Side-chain requirements of a nanobody directed against the protease Prp

An arginine on a strand near the amino terminus marked the site studied on Prp, a ribosomal processing cysteine protease from Oscillospiraceae. Its side chain offered a positive charge, hydrogen-bond donors and a flat face. Every structure and outcome described here was predicted by computation, and none was measured.

The target sequence was: MICADFFRNEHDRLVGFRITGHAGYADYGEDVCCASVSSAVMLTANTVTEAFKIKADVAVEENEIILRLENDSSEEGDKLILGLLTHLYFLAEEFSGRIKVTVRDN

The starting nanobody, numbered sequentially rather than by an antibody scheme, was: EVQLVESGGGLVQPGGSLRLSCAASGYTVSTYTNGWYRQAPGKGREFVAAIDTQGFTDYADSVKGRFTISRDNSKNTVYLQMNSLRAEDTAVYYCAAEYYPYDGKRYWGQGTQVTVSS

Modelled complex:
């Protein structure tokens, strides 16, 4: 089960995300789901930090990827993160029961 | 245009009950996540309860077992039944709606005052 938590501030701007869980997949089908999510997450993080030069704290661990925007009023950062949220929602439909997308007020 | 109008607030003694209503227009309540939030004087707005498009509910720990969120699709209305009210439940209560999946927008009502006083 992959858990994708998206954080919004009091002004309804997305300010970060935390992607966790891809417990030890042993077969090919499970690897595809995890690879699809990881690719989308890294594309988003790289687009935020390298293409748009938006300052963000990024932490990448084996089972966890965290991004947090330094400026919580970034409109471009908000829309880039919303793009990832939308994409993971559609992946969750494709990989039924494997991905949970949640928005949190923080 | 999405509009949310709360009603049902008032003054009540501790241990009493109130039912809040949120009349929605501009969207169908069954197609959005609907929620209740509250704000006490000098404090930030806090989550109280939500009901999603599939009818699953969620509650803040401070209100579990006392408050019940529900909806009536035929009246396009969301409710918050508040039982066993306490002084700390005193706040302005706001209903809110957001699309699922979240699309960057949340709609708010104007609020209704709930006062729990002995």
């Amino acid at each position: 089960m992959i858990c994708a938590d998206f954080f919004r501030n009091e002004h309804d701007r997305l300010v970060g995300f935390r992607i966790t869980g891809h417990a030890g997949y042993a077969d090919y089908g499970e690897d595809v789901c995890c690879a699809s999510v990881s690719s989308a997450v890294m594309l988003t993080a790289n687009t935020v930090t390298e293409a748009f030069k938006i300052k963000a704290d990024v932490a990448v661990e084996e089972n966890e990827i965290i991004l947090r925007l330094e400026n919580d009023s970034s409109e471009e950062g908000d829309k880039l993160i919303l793009g990832l949220l939308t994409h993971l929602y559609f992946l969750a439909e494709e990989f039924s029961g494997r991905i949970k997308v949640t928005v949190r007020d923080n | 245009e999405v509009q949310l109008v709360e009603s049902g607030g008032g003054l009540v003694q501790p241990g009493g009950s109130l039912r809040l209503s949120c009349a929605a227009s501009g969207y169908t309540v069954s197609t959005y996540t609907n929620g209740w939030y509250r704000q006490a004087p000098g404090k930030g707005r806090e989550f109280v309860a939500a009901i999603d498009t599939q009818g699953f509910t969620d509650y803040a720990d401070s209100v579990k077992g006392r408050f019940t969120i529900s909806r009536d699709n035929s009246k396009n209305t969301v409710y918050l039944q508040m039982n066993s009210l306490r002084a700390e439940d005193t706040a302005v209560y706001y209903c809110a709606a957001e699309y699922y999946p979240y699309d960057g927008k949340r709609y708010w009502g104007q609020g209704t005052q709930v006062t729990v006083s002995s």

This arginine, target Arg8, met Glu98, Tyr102 and Arg106 of the binder's CDR3 loop, while binder Tyr100 and Pro101 rested on Tyr89 of a target helix. Each trial was compared with the parent, the best design up to that point.

The first trial made the replacement Y100M, removing the ring that lay against target Tyr89. The variant was superior by the score and became the parent. Met100 kept that contact, while binder Pro101 gained target Thr86 and binder Phe56 gained target Lys100. A flexible side chain may have let the loop settle closer to the helix.

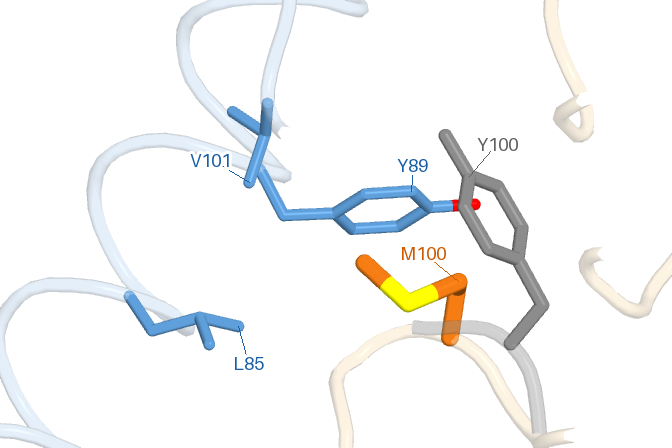
Y100M beside target Leu85, Tyr89 and Val101, with the old side chain gray, the new one orange and target residues blue. Each close-up shows one of several predicted models, with close polar atoms joined by dashes; a bond that most other predictions lack is treated as absent in the text.

In trial 2, Y102N replaced a tyrosine that touched target Arg8, Asp12, Leu14, Leu85 and Val103 and hydrogen-bonded to the Asp12 backbone. By the score, the result was inferior. Asn102 held no lasting contact, probably being too short and polar for this partly hydrophobic patch.

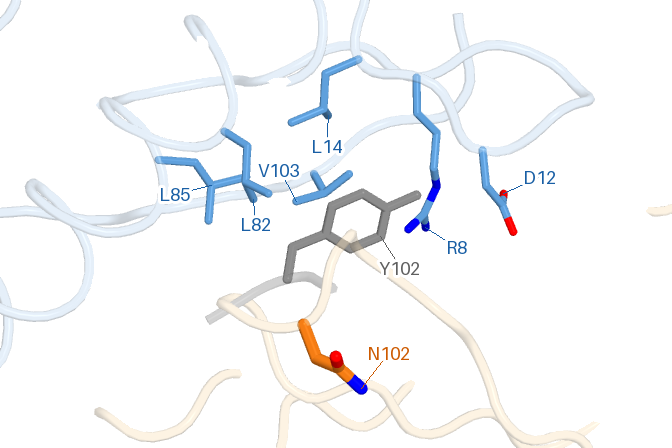
Y102N among target Arg8, Asp12, Leu14, Leu85 and Val103.

Trial 3 introduced T57E in CDR2, where the threonine's backbone hydrogen-bonded to target Lys100. The score was essentially unchanged, and the parent was retained. Glu57 only grazed Lys100, so its charge apparently found no useful partner.

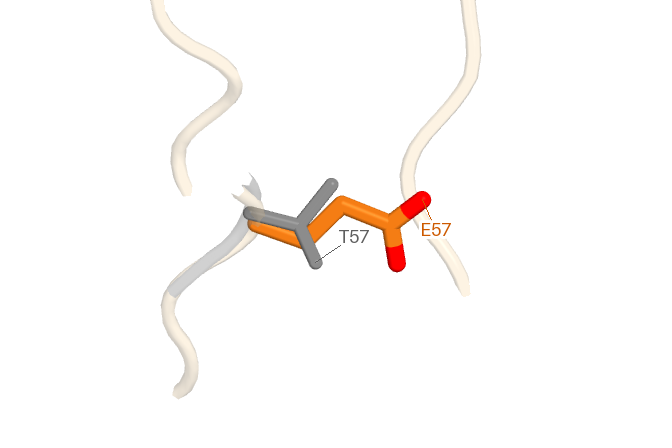
T57E, with no target residue near enough to draw.

R106M, in trial 4, removed an arginine that lay against target Arg8, despite their like charges, and formed salt bridges with target Asp12 and Asp105. It proved inferior by the score. No reliable pose emerged, plausibly because methionine could not pair with the aspartates.

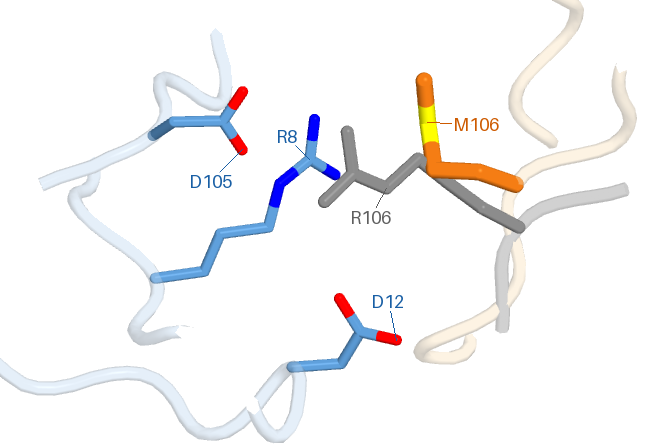
R106M near target Arg8, Asp12 and Asp105.

Trial 5 combined P101G and Y102F. The proline had contacted target Thr86, Tyr89 and Phe90, and the tyrosine had linked the leucine patch to the target Asp12 backbone. The pair was far inferior by the score and could not be placed with confidence. A looser loop, the missing hydroxyl or both could have been responsible.

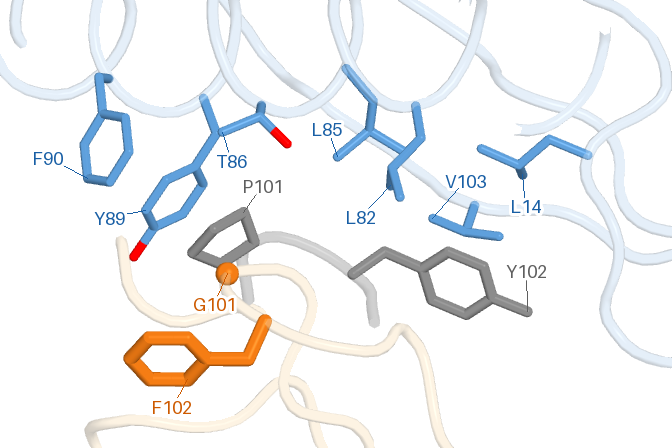
P101G and Y102F, laid onto the parent's pose, with target Leu14, Leu85, Thr86, Tyr89 and Phe90.

In trial 6, T53L replaced a CDR2 threonine hydrogen-bonded to target Tyr89, and E98M replaced the glutamate paired with target Arg8. This design was markedly inferior by the score. Its position on the target was uncertain, and although neither new side chain could reproduce the old polar bond, their effects could not be separated.

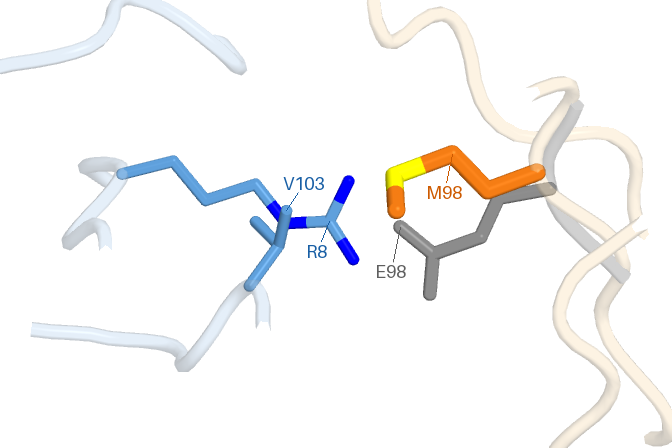
E98M near target Arg8 and Val103.

Trial 7 tested R106Q at the arginine bridging target Asp12 and Asp105. The score placed it as inferior to the parent. Gln106 merely brushed target Arg8 and Asp12, suggesting that polarity was no substitute for positive charge.

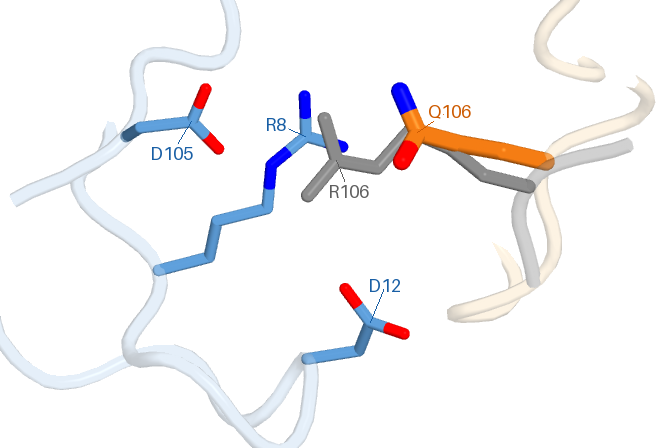
R106Q near target Arg8, Asp12 and Asp105.

With Y102G, trial 8 removed the whole side chain lying between target Arg8, Leu14, Leu85 and Val103. The variant was inferior by the score. Gly102 made only glancing contacts, and binder Pro101 exchanged target Thr86 for Val103. As with asparagine, the space left by the ring probably went unfilled.

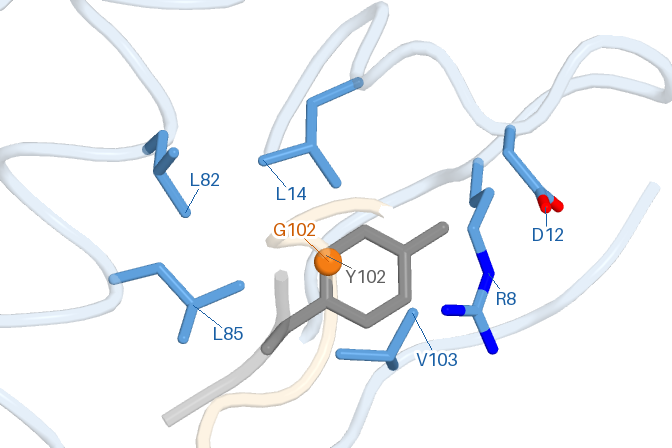
Y102G among target Arg8, Asp12, Leu14, Leu85 and Val103.

Trial 9 applied D58Q to a CDR2 aspartate that formed a salt bridge with target Arg104. The two designs were comparable by the score, so the parent stayed. Gln58 scarcely reached target Thr102 and Arg104, binder Phe56 left target Lys100, and framework Tyr37 of the binder settled against target Asp105. The salt bridge therefore seemed dispensable.

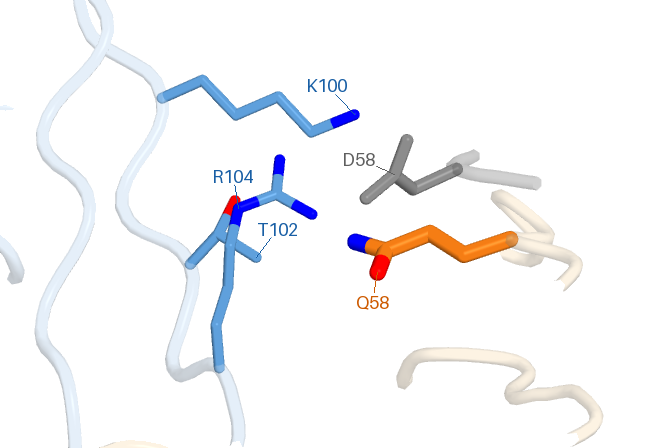
D58Q near target Lys100, Thr102 and Arg104.

In trial 10, E98W exchanged the salt-bridge partner of target Arg8 for a large aromatic residue. Far superior by the score, this variant became the parent. Trp98 lay against Arg8, possibly in a cation–π interaction, which the methionine of trial 6 could not have offered. Binder Asp52 also gained a salt bridge with target Lys100, while binder Met100 and Tyr37 pressed on target Val103 and Asp105, respectively.

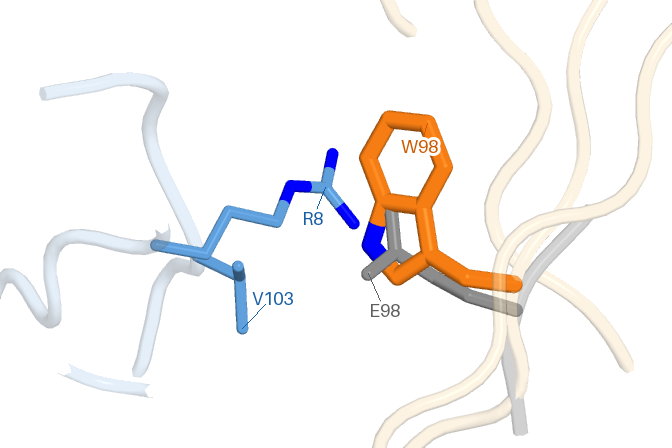
E98W near target Arg8 and Val103.

Trial 11 paired M100Y with Y102W, changing the methionine on target Tyr89 and Val103 and the tyrosine bonded to the target Asp12 backbone. The combination was inferior by the score. Trp102 covered the same target residues without the hydrogen bond, and Tyr100 kept Tyr89 but not Val103. Either loss might have mattered, and the first trial had already favored methionine at position 100.

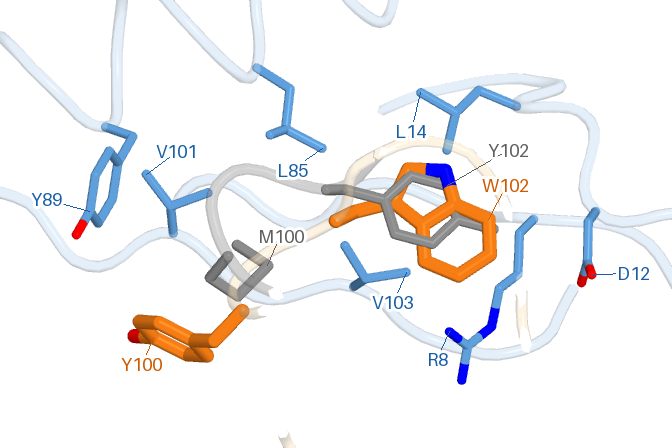
M100Y and Y102W with target Arg8, Asp12, Leu14, Tyr89 and Val103.

P101S, in trial 12, altered only the proline resting on target Tyr89 and Phe90. By the score it was greatly inferior, and no dependable pose was found. Proline probably both stiffened the loop and presented a nonpolar surface to the aromatic rings, neither of which serine could do.

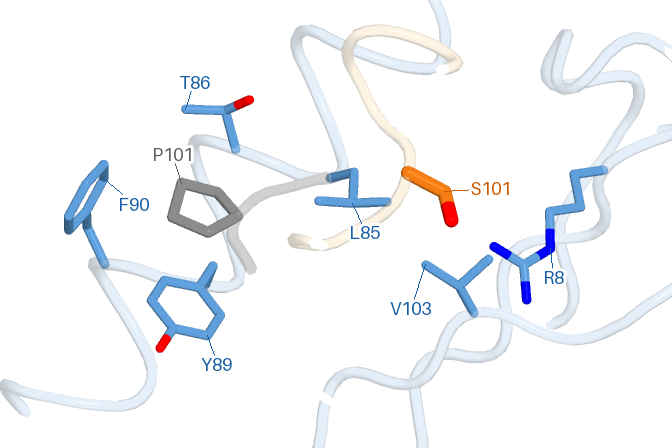
P101S, laid onto the parent's pose, with target Leu85, Thr86, Tyr89 and Phe90.

Trial 13 made R106G, removing the side chain that joined target Asp12 and Asp105. The outcome was far inferior by the score, with the binder's placement unresolved. Glycine lacked the charge, as had methionine and glutamine, and may also have loosened the loop.

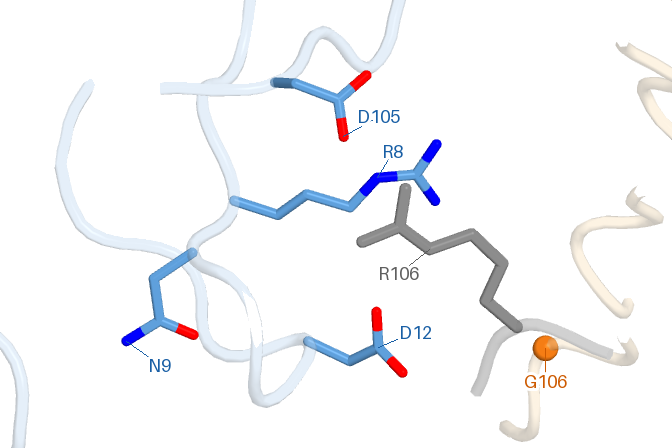
R106G, laid onto the parent's pose, with target Arg8, Asn9, Asp12 and Asp105.

In trial 14, W98E reversed the replacement facing target Arg8, while G104L enlarged a CDR3 glycine that just reached target Asp12. Together they were substantially inferior by the score. Glu98 regained its salt bridge and Leu104 met target Leu14 and Val103, but the binder shifted and its Tyr37 lost hydrogen bonds to target Arg8 and Asp105. Losing tryptophan probably contributed, whereas the leucine's own effect remained unknown.

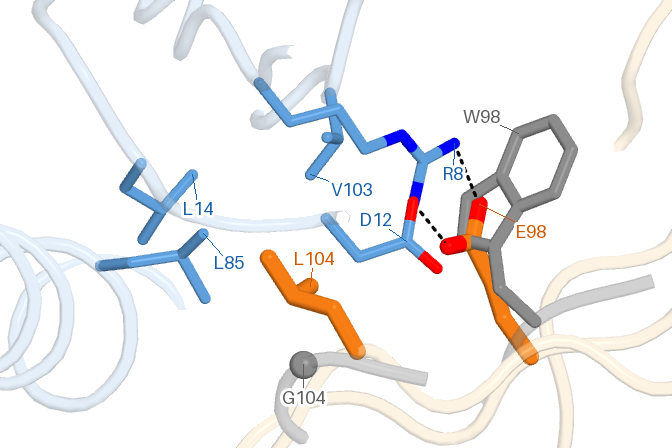
W98E and G104L with target Arg8, Asp12, Leu14, Leu85 and Val103.

Trial 15 combined P101I and Y102F, at the proline against target Tyr89 and Phe90 and the tyrosine bonded to target Asp12. The score showed the variant to be far inferior, and its pose was uncertain. Hydrophobic character at both positions was apparently insufficient, although phenylalanine was never tested alone.

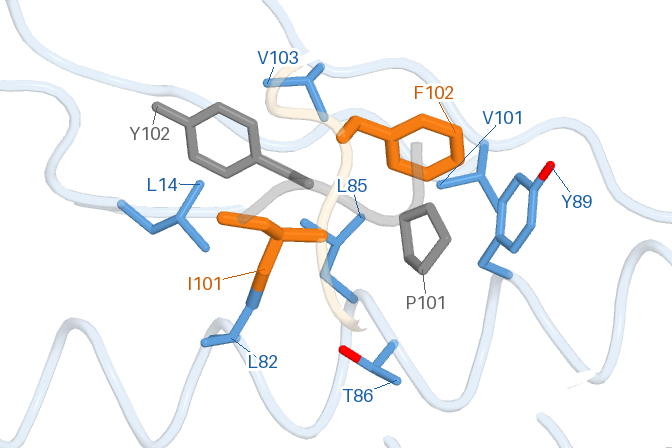
P101I and Y102F with target Leu14, Leu85, Thr86, Tyr89 and Val103.

Trial 16 introduced Y32W in CDR1 and Y99K in CDR3, replacing tyrosines that had no consistent contact with the target. The variant was superior by the score and was kept. Neither new residue engaged the target steadily, although the backbone of binder Arg106 gained a hydrogen bond to target Asp12. The contacts did not clearly explain the gain, and neither replacement could be credited alone.

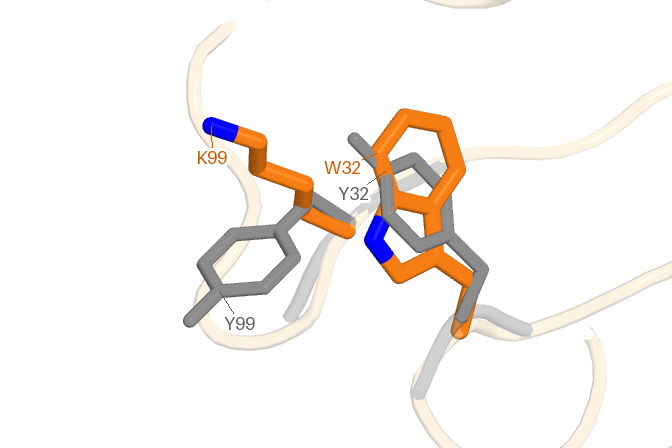
Y32W and Y99K, with no target residue near enough to draw.

The best design overall thus carried Y32W, E98W, Y99K and Y100M. It was far superior to the starting nanobody by the score, and its interface was predicted with confidence.

Its sequence was: EVQLVESGGGLVQPGGSLRLSCAASGYTVSTWTNGWYRQAPGKGREFVAAIDTQGFTDYADSVKGRFTISRDNSKNTVYLQMNSLRAEDTAVYYCAAWKMPYDGKRYWGQGTQVTVSS

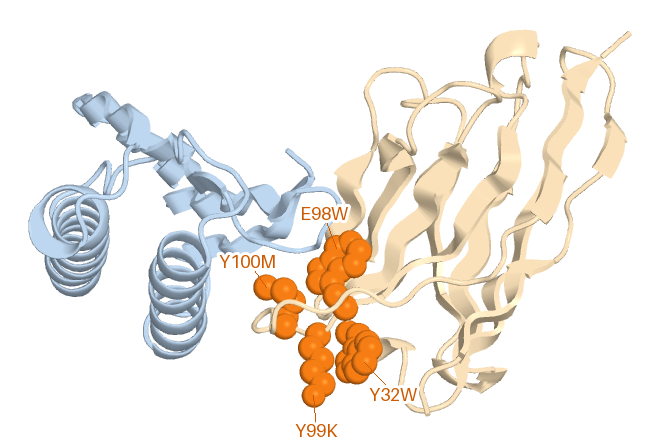
The final complex, with the target pale blue, the binder pale orange and side chains differing from the start as orange spheres.

The predictions favored an interface carried by CDR3 around target Arg8. On the binder, this meant tryptophan at position 98 against that arginine, flexible methionine at 100 across target Tyr89 and Val103, and rigid proline at 101 against target Tyr89 and Phe90. Position 102 was best served by tyrosine, which covered target Leu14, Leu85 and Val103 while bonding to the Asp12 backbone, and position 106 by arginine, paired with target Asp12 and Asp105. Binder Tyr37, Asp52 and Phe56 supplied surrounding contacts, Trp32 and Lys99 were favored as a pair, and positions 57 and 58 tolerated the replacements tried. The predictions disfavored shrinking Tyr102, replacing Pro101 or neutralizing Arg106 in the binder, and they preferred an aromatic face at position 98 to the more obvious opposite charge.